Biochemist: How does a nanobody grip a surface where greasy side chains lie among charged ones, covering the first without stranding the second away from water? That is the problem at this site on an XRE family transcriptional regulator.

The target sequence is: MKSNEFLGRLKSMGKNVDWLESQMNESGEQVSRSAIYKKLRGESEFTAQQIKVISKVMNFTNDEMLDIFFEELVS

The starting nanobody is: QVQLQESGGGLVQAGGSLRLSCAASGYISSIFIMGWYRQAPGKEREFVAAIADGVLTSYADSVKGRFTISRDNAKNTVYLQMNSLKPEDTAVYYCAAVTFEGSGYTTYWGQGTQVTVSS

Co-folded model of the target and the binder:
Amino acid sequence: MKSNEFLGRLKSMGKNVDWLESQMNESGEQVSRSAIYKKLRGESEFTAQQIKVISKVMNFTNDEMLDIFFEELVS
Amino acid sequence: QVQLQESGGGLVQAGGSLRLSCAASGYISSIFIMGWYRQAPGKEREFVAAIADGVLTSYADSVKGRFTISRDNAKNTVYLQMNSLKPEDTAVYYCAAVTFEGSGYTTYWGQGTQVTVSS
């Protein structure tokens, strides 16, 4: 995934990973702050449900979601 | 564990329309993304369209406004409606499915279907 672009989008929204953790928990797709950083480092993958929630709360277009999470599919 | 079968390709005049179908079978509950790619002779395979979670659509700039991807969940089939076809759309069209399996994603490909657009 494009982790620097993901973190840049959080920053541009005036938000951080703590805010994202809170949003994920509210949606029922729990993921800890440490788990988010592991996925940003490429140590594990976000699930499909986690990607759906992230894209909704961060207001990704479908193009942005695929580019950020699945860049090999659309590049 | 996922098998993909494309259909609907053929020869069509410029300005015409075709609808491609891709039927998925096997372990289909794990499919997150289905999509269409195309490859013209001597070119790299390029992205055409994708549908995630059956509803979230994305298109290559070259096909926006002309092509529509959709999914029939009851049939586990994805469609590509191709309108206003141009000779530049001539290619082999491949269906792809992206599955979440265990700890990661796997991509399955169909065999391809030829689309030929004559002027």

Structural biologist: All the structures and binding outcomes here are computed, not measured. Numbering runs sequentially along each chain, with no antibody scheme.

At the start, the binder's Phe32, Ile33, Val98 and Tyr105 share a hydrophobic patch formed by target Ala48, Ile51, Phe70 and Leu73. Its CDR2 loop meets the polar target residues Lys52, Asn62 and Asp63. This design is our first incumbent, the best so far, and each mutant is made from the incumbent and compared with it.

Biochemist: Would I33F, in CDR1, be expected to disrupt binding?

Structural biologist: Yes, predicted binding suffers. Binder Ile33 rests against target Phe70 and Leu73, and the mutant has no reliable placement on the target. Phenylalanine is also hydrophobic, so the trouble may be its shape.

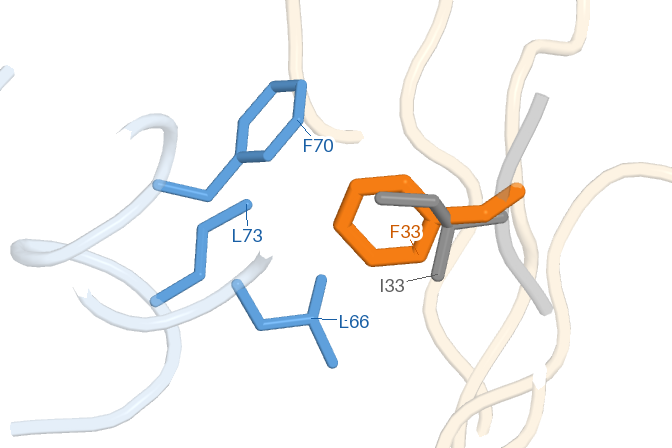
I33F beside target Leu66, Phe70 and Leu73, with the old side chain gray, the new one orange and target residues blue. These views use one predicted model apiece and draw its polar contacts as dashes; the text counts only contacts that most of the models share.

Biochemist: With Y105S, in CDR3, does the modelled binder hold on any differently?

Structural biologist: Yes, its predicted hold is far weaker. Binder Tyr105 lies against target Glu45 and Phe70 and hydrogen-bonds to the backbone of target Phe46 and Ala48. Serine keeps a hydroxyl but probably cannot span that distance, and no convincing complex emerges.

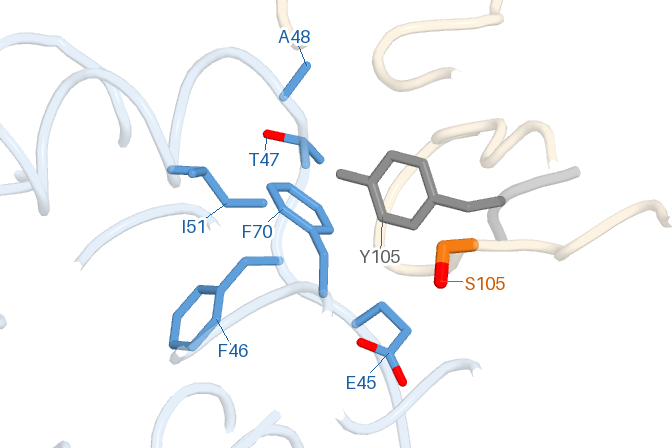
Y105S with target Glu45 through Ala48, Ile51 and Phe70.

Biochemist: Is predicted binding lost with G104L?

Structural biologist: Yes, it is computed to decline. Gly104, in CDR3, only grazes target Glu45. Leucine might crowd the loop or restrict a backbone shape that glycine allows, but its position is too uncertain to tell.

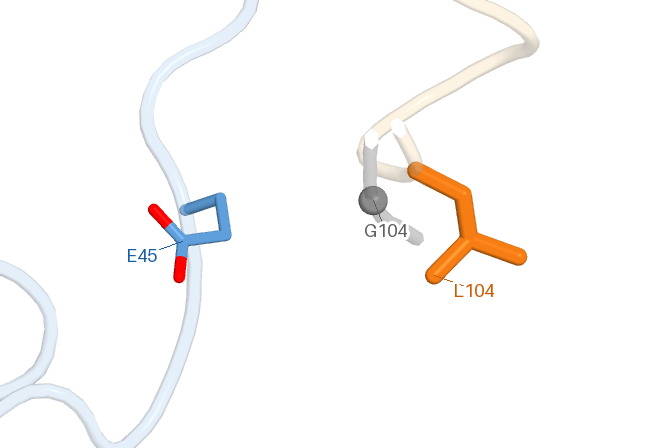
G104L near target Glu45.

Biochemist: Is Y105D likely to gain or lose affinity?

Structural biologist: It is predicted to lose a great deal. Aspartate removes the ring that meets target Phe70 and would bring negative charge near target Glu45. Both could hurt, though there is no trustworthy structure to confirm it.

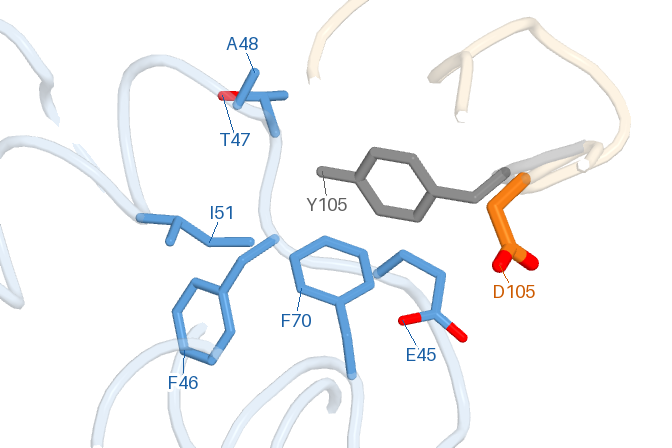
Y105D laid onto the earlier design's pose, with target Glu45 through Ala48, Ile51 and Phe70.

Biochemist: What does Y105M do to modelled binding?

Structural biologist: It weakens it in the prediction, and leaves the docking uncertain. Methionine costs less than serine or aspartate, which suggests that hydrophobic bulk partly substitutes for tyrosine. It still offers neither a flat ring nor a side-chain hydrogen-bond donor.

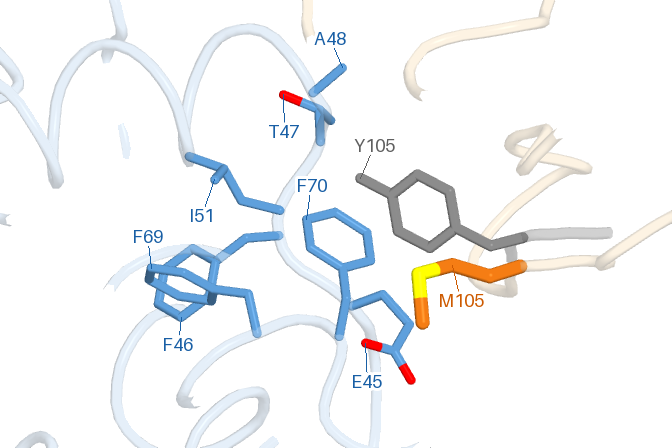
Y105M with target Glu45 through Ala48, Ile51, Phe69 and Phe70.

Biochemist: Suppose S103K were present. Would you expect a poorer binder?

Structural biologist: No, it is predicted to be about as good, so the incumbent stays. Serine and lysine at this CDR3 position both merely brush target Glu45. An opposite charge nearby does not guarantee a salt bridge.

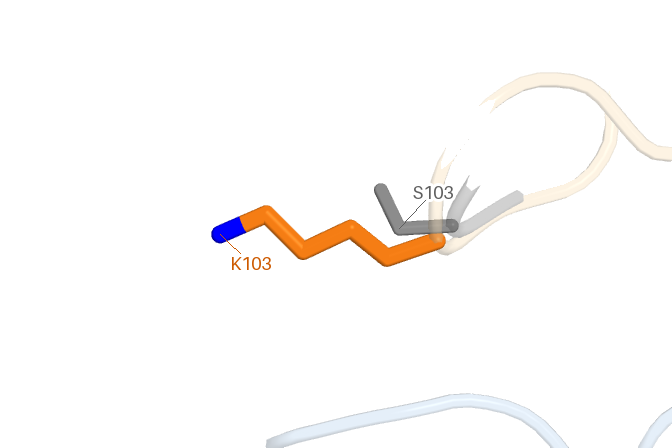
S103K, with no target residue close enough to draw.

Biochemist: Would Y59N disrupt the predicted binding?

Structural biologist: No, computed binding looks undisturbed, though the swap is not kept. Tyr59, in CDR2, hardly reaches target Asp63, and the same goes for asparagine, so the ring apparently adds little to the interface.

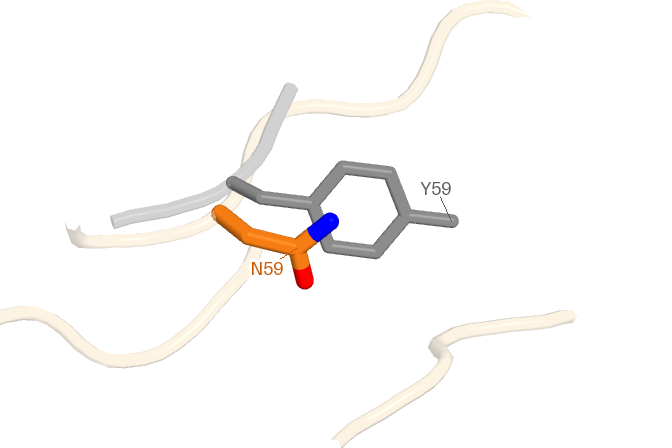
Y59N, with no target residue near enough to show.

Biochemist: If we swap in I33L, does the expected hold change?

Structural biologist: Yes, the modelled hold loosens, with no dependable bound arrangement. Leucine has the same atoms as isoleucine but branches farther from the backbone, so the fit against target Phe70 and Leu73 seems to depend on more than size.

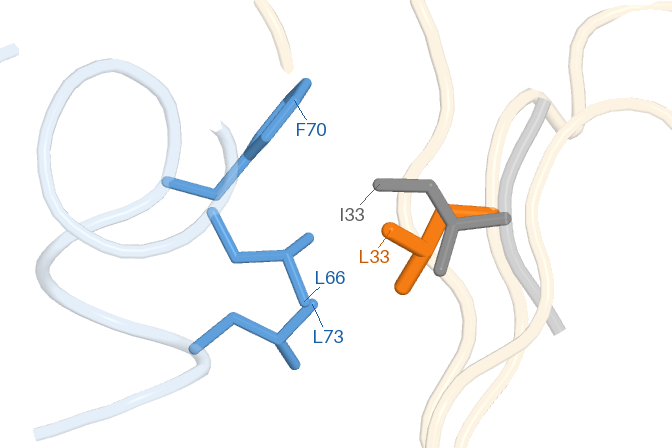
I33L beside target Leu66, Phe70 and Leu73.

Biochemist: Is computed binding lost with L56Y?

Structural biologist: Yes, it is predicted to fall. Leu56, in CDR2, has only a glancing contact with target Asn62, and the mutant cannot be placed with confidence. Tyrosine may be too bulky, but the contacts do not settle it.

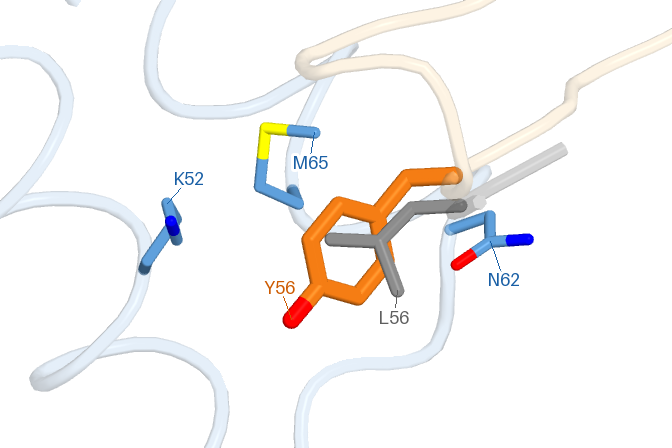
L56Y with target Lys52, Asn62 and Met65.

Biochemist: How would you assess D53N, as a likely gain or loss of affinity?

Structural biologist: A predicted loss. Asp53, in CDR2, forms a salt bridge with target Lys52. Asparagine is nearly the same size but neutral, so the missing charge is the natural suspect, although the mutant's own contacts are unresolved.

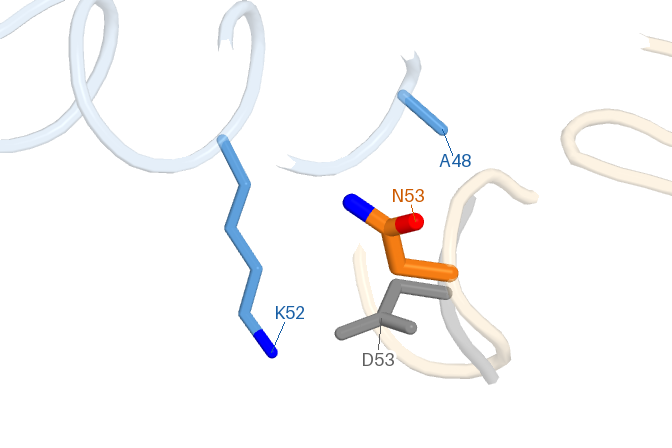
D53N with target Ala48 and Lys52.

Biochemist: What is T57Q expected to do to binding?

Structural biologist: Nothing notable; predicted binding holds steady and the incumbent remains. This CDR2 residue hydrogen-bonds to target Asn62 through its own backbone. Glutamine keeps that bond, which probably explains the tolerance.

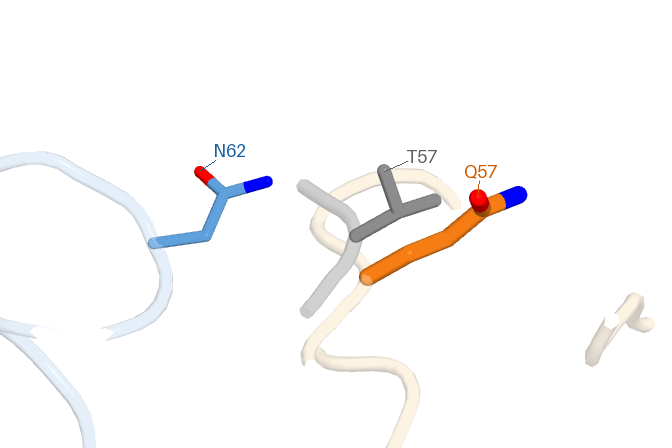
T57Q beside target Asn62.

Biochemist: Suppose the binder carried I33M. Would it be predicted to do worse?

Structural biologist: Yes, the prediction is a far poorer binder, with no settled pose. Methionine is longer, unbranched and flexible, and may fail to reproduce the compact surface that isoleucine presents to target Phe70 and Leu73.

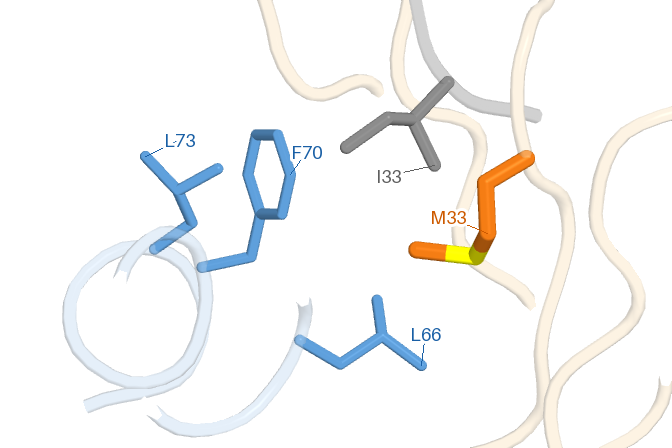
I33M beside target Leu66, Phe70 and Leu73.

Biochemist: Would I33V disrupt modelled binding?

Structural biologist: Yes, predicted binding is impaired and the docking is doubtful. Valine keeps isoleucine's branching but is a carbon short, perhaps leaving a gap against target Phe70 and Leu73. Together with phenylalanine, leucine and methionine, it points to a site that selects for both size and shape.

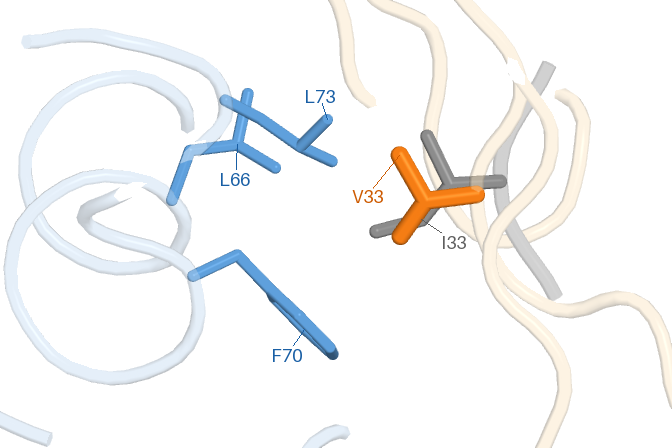
I33V beside target Leu66, Phe70 and Leu73.

Biochemist: With I28T in place, is the binder expected to hold on differently?

Structural biologist: Yes, it is predicted to lose some hold. Ile28, in CDR1, has no persistent contact with the target, and the mutant gives no clear complex, so contacts do not explain this. An effect on loop shape is possible.

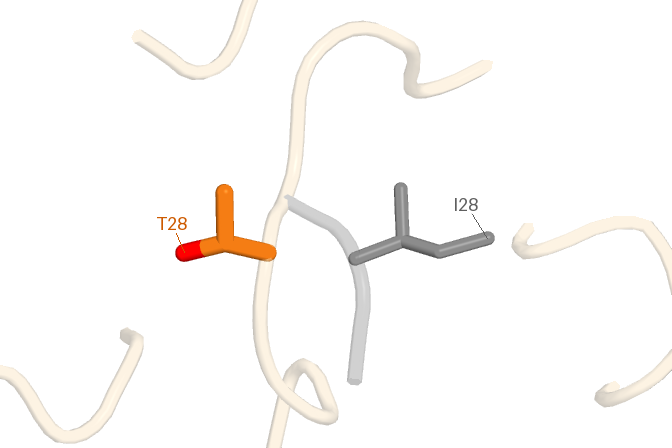
I28T laid onto the earlier design's pose, with no target residue close enough to draw.

Biochemist: Is binding lost with S58Y, according to the prediction?

Structural biologist: Yes, computed binding declines. Ser58, in CDR2, nestles against target Asn62 and Asp63 and hydrogen-bonds to the latter. The mutant's geometry is uncertain, but tyrosine's hydroxyl, at the far end of a bulky ring, probably cannot stand in for serine's.

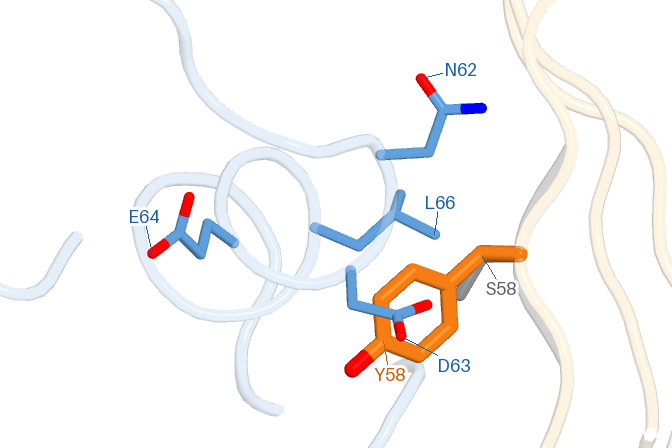
S58Y laid onto the earlier design's pose, with target Asn62, Asp63, Glu64 and Leu66.

Biochemist: Is F100W likely to gain or lose affinity?

Structural biologist: It is predicted to gain, and becomes the incumbent. Phe100, in CDR3, leans on target Thr47. Tryptophan keeps that contact and also reaches target Glu45, so its larger ring plausibly covers more of this target loop.

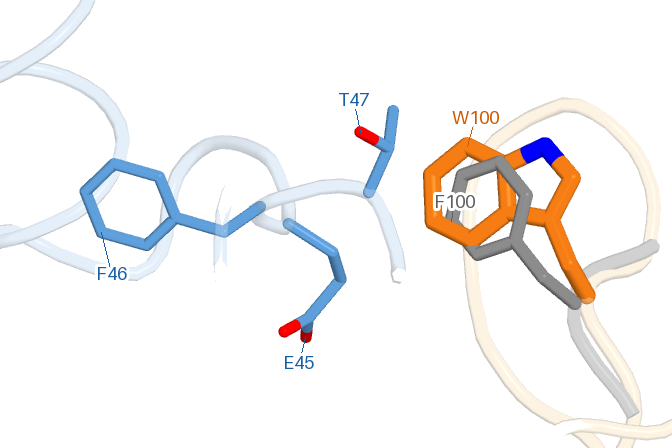
F100W with target Glu45, Phe46 and Thr47.

Biochemist: On that background, what does Y105W do to modelled binding?

Structural biologist: It strengthens predicted binding, making F100W+Y105W the incumbent. Like tyrosine, binder Trp105 touches target Glu45 and Phe70 and hydrogen-bonds to the backbone of target Phe46. It gives up the hydrogen bond to target Ala48, but adds packing against target Thr47, Ala48 and Ile51, and its own backbone bonds to target Glu45.

Elsewhere, binder Ile33, Val98 and Trp100 pick up target Leu66, Phe70 and Phe46 respectively, while binder Lys64 loses its salt bridge to target Asp63. Given the serine, aspartate and methionine results, I infer that this position favors a large aromatic that can donate a hydrogen bond.

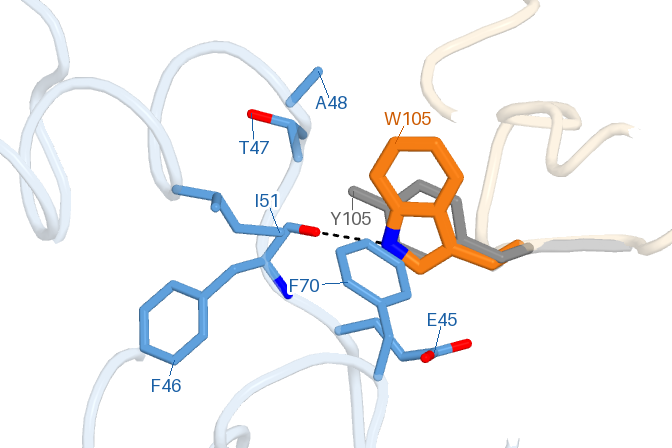
Y105W with target Glu45 through Ala48, Ile51 and Phe70.

Biochemist: Suppose D53E were added. Would you expect a poorer binder?

Structural biologist: Yes, a poorer one is predicted, so binder Asp53 stays. Glutamate retains both the packing and the salt bridge with target Lys52, so the contacts leave the loss unexplained. Since asparagine also falls short, length may matter as well as charge.

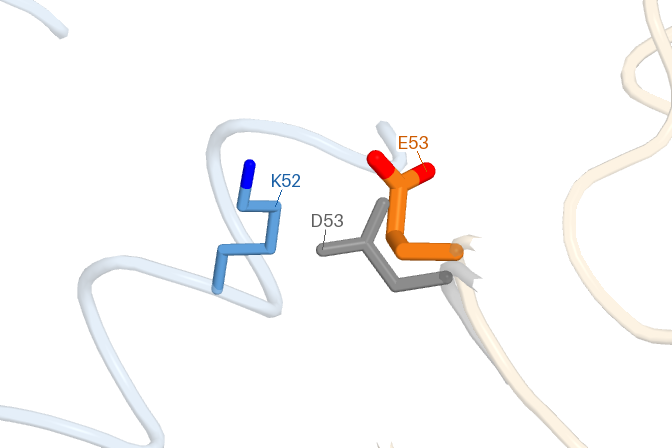
D53E beside target Lys52.

Biochemist: Would F32W be expected to disrupt binding?

Structural biologist: No, it enhances predicted binding and is kept. In the incumbent, Phe32 of CDR1 sits against target Ala48, Lys52 and Phe70. Tryptophan retains these and adds target Ile51 and Met65, although binder Ile33 loses touch with target Leu66. The broader ring probably fills this hydrophobic patch more completely.

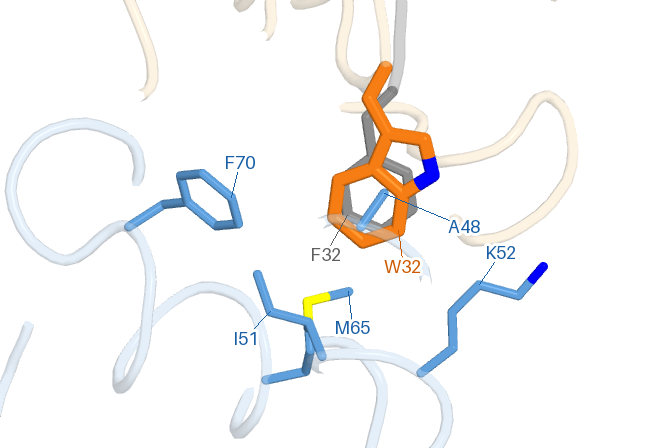
F32W with target Ala48, Ile51, Lys52, Met65 and Phe70.

Biochemist: Which design comes out best overall?

Structural biologist: F32W+F100W+Y105W. It is predicted to bind far better than the starting nanobody, with moderate confidence in the modelled interface.

Its sequence is: QVQLQESGGGLVQAGGSLRLSCAASGYISSIWIMGWYRQAPGKEREFVAAIADGVLTSYADSVKGRFTISRDNAKNTVYLQMNSLKPEDTAVYYCAAVTWEGSGWTTYWGQGTQVTVSS

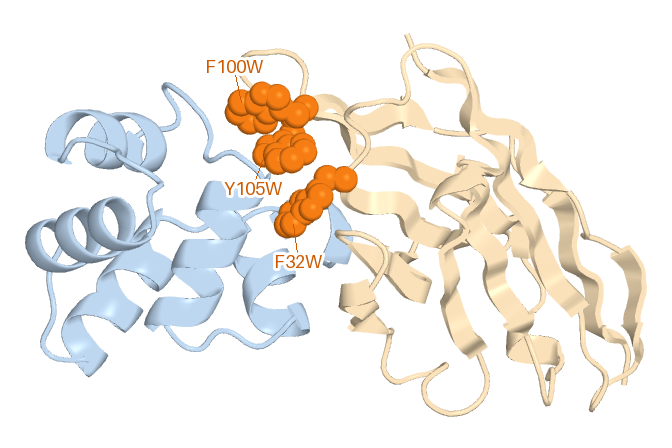
The whole final complex, with the target pale blue, the binder pale orange and the side chains of F32W+F100W+Y105W as orange spheres.

Biochemist: So what does this target want from a binder?

Structural biologist: The predictions favor broad aromatic surfaces at binder positions 32, 100 and 105, where tryptophans together cover target Glu45 through Ala48, Ile51, Met65 and Phe70. Elsewhere they favor a precise fit: isoleucine at binder 33 against target Phe70 and Leu73, aspartate at 53 facing target Lys52, and a small hydrogen-bonding serine at 58 facing target Asp63. Binder Tyr37 and Val98 also contact target Leu73, and binder Phe47 meets target Val74, though no mutant probes those positions.

The swaps at binder 57, 59 and 103 make little predicted difference. The predictions argue against removing the ring at binder 105, reshaping 33, neutralizing or lengthening 53, putting threonine at 28, or adding bulk at 56, 58 or 104. Among these mutants, extra size pays off only where an aromatic ring already lies against the target.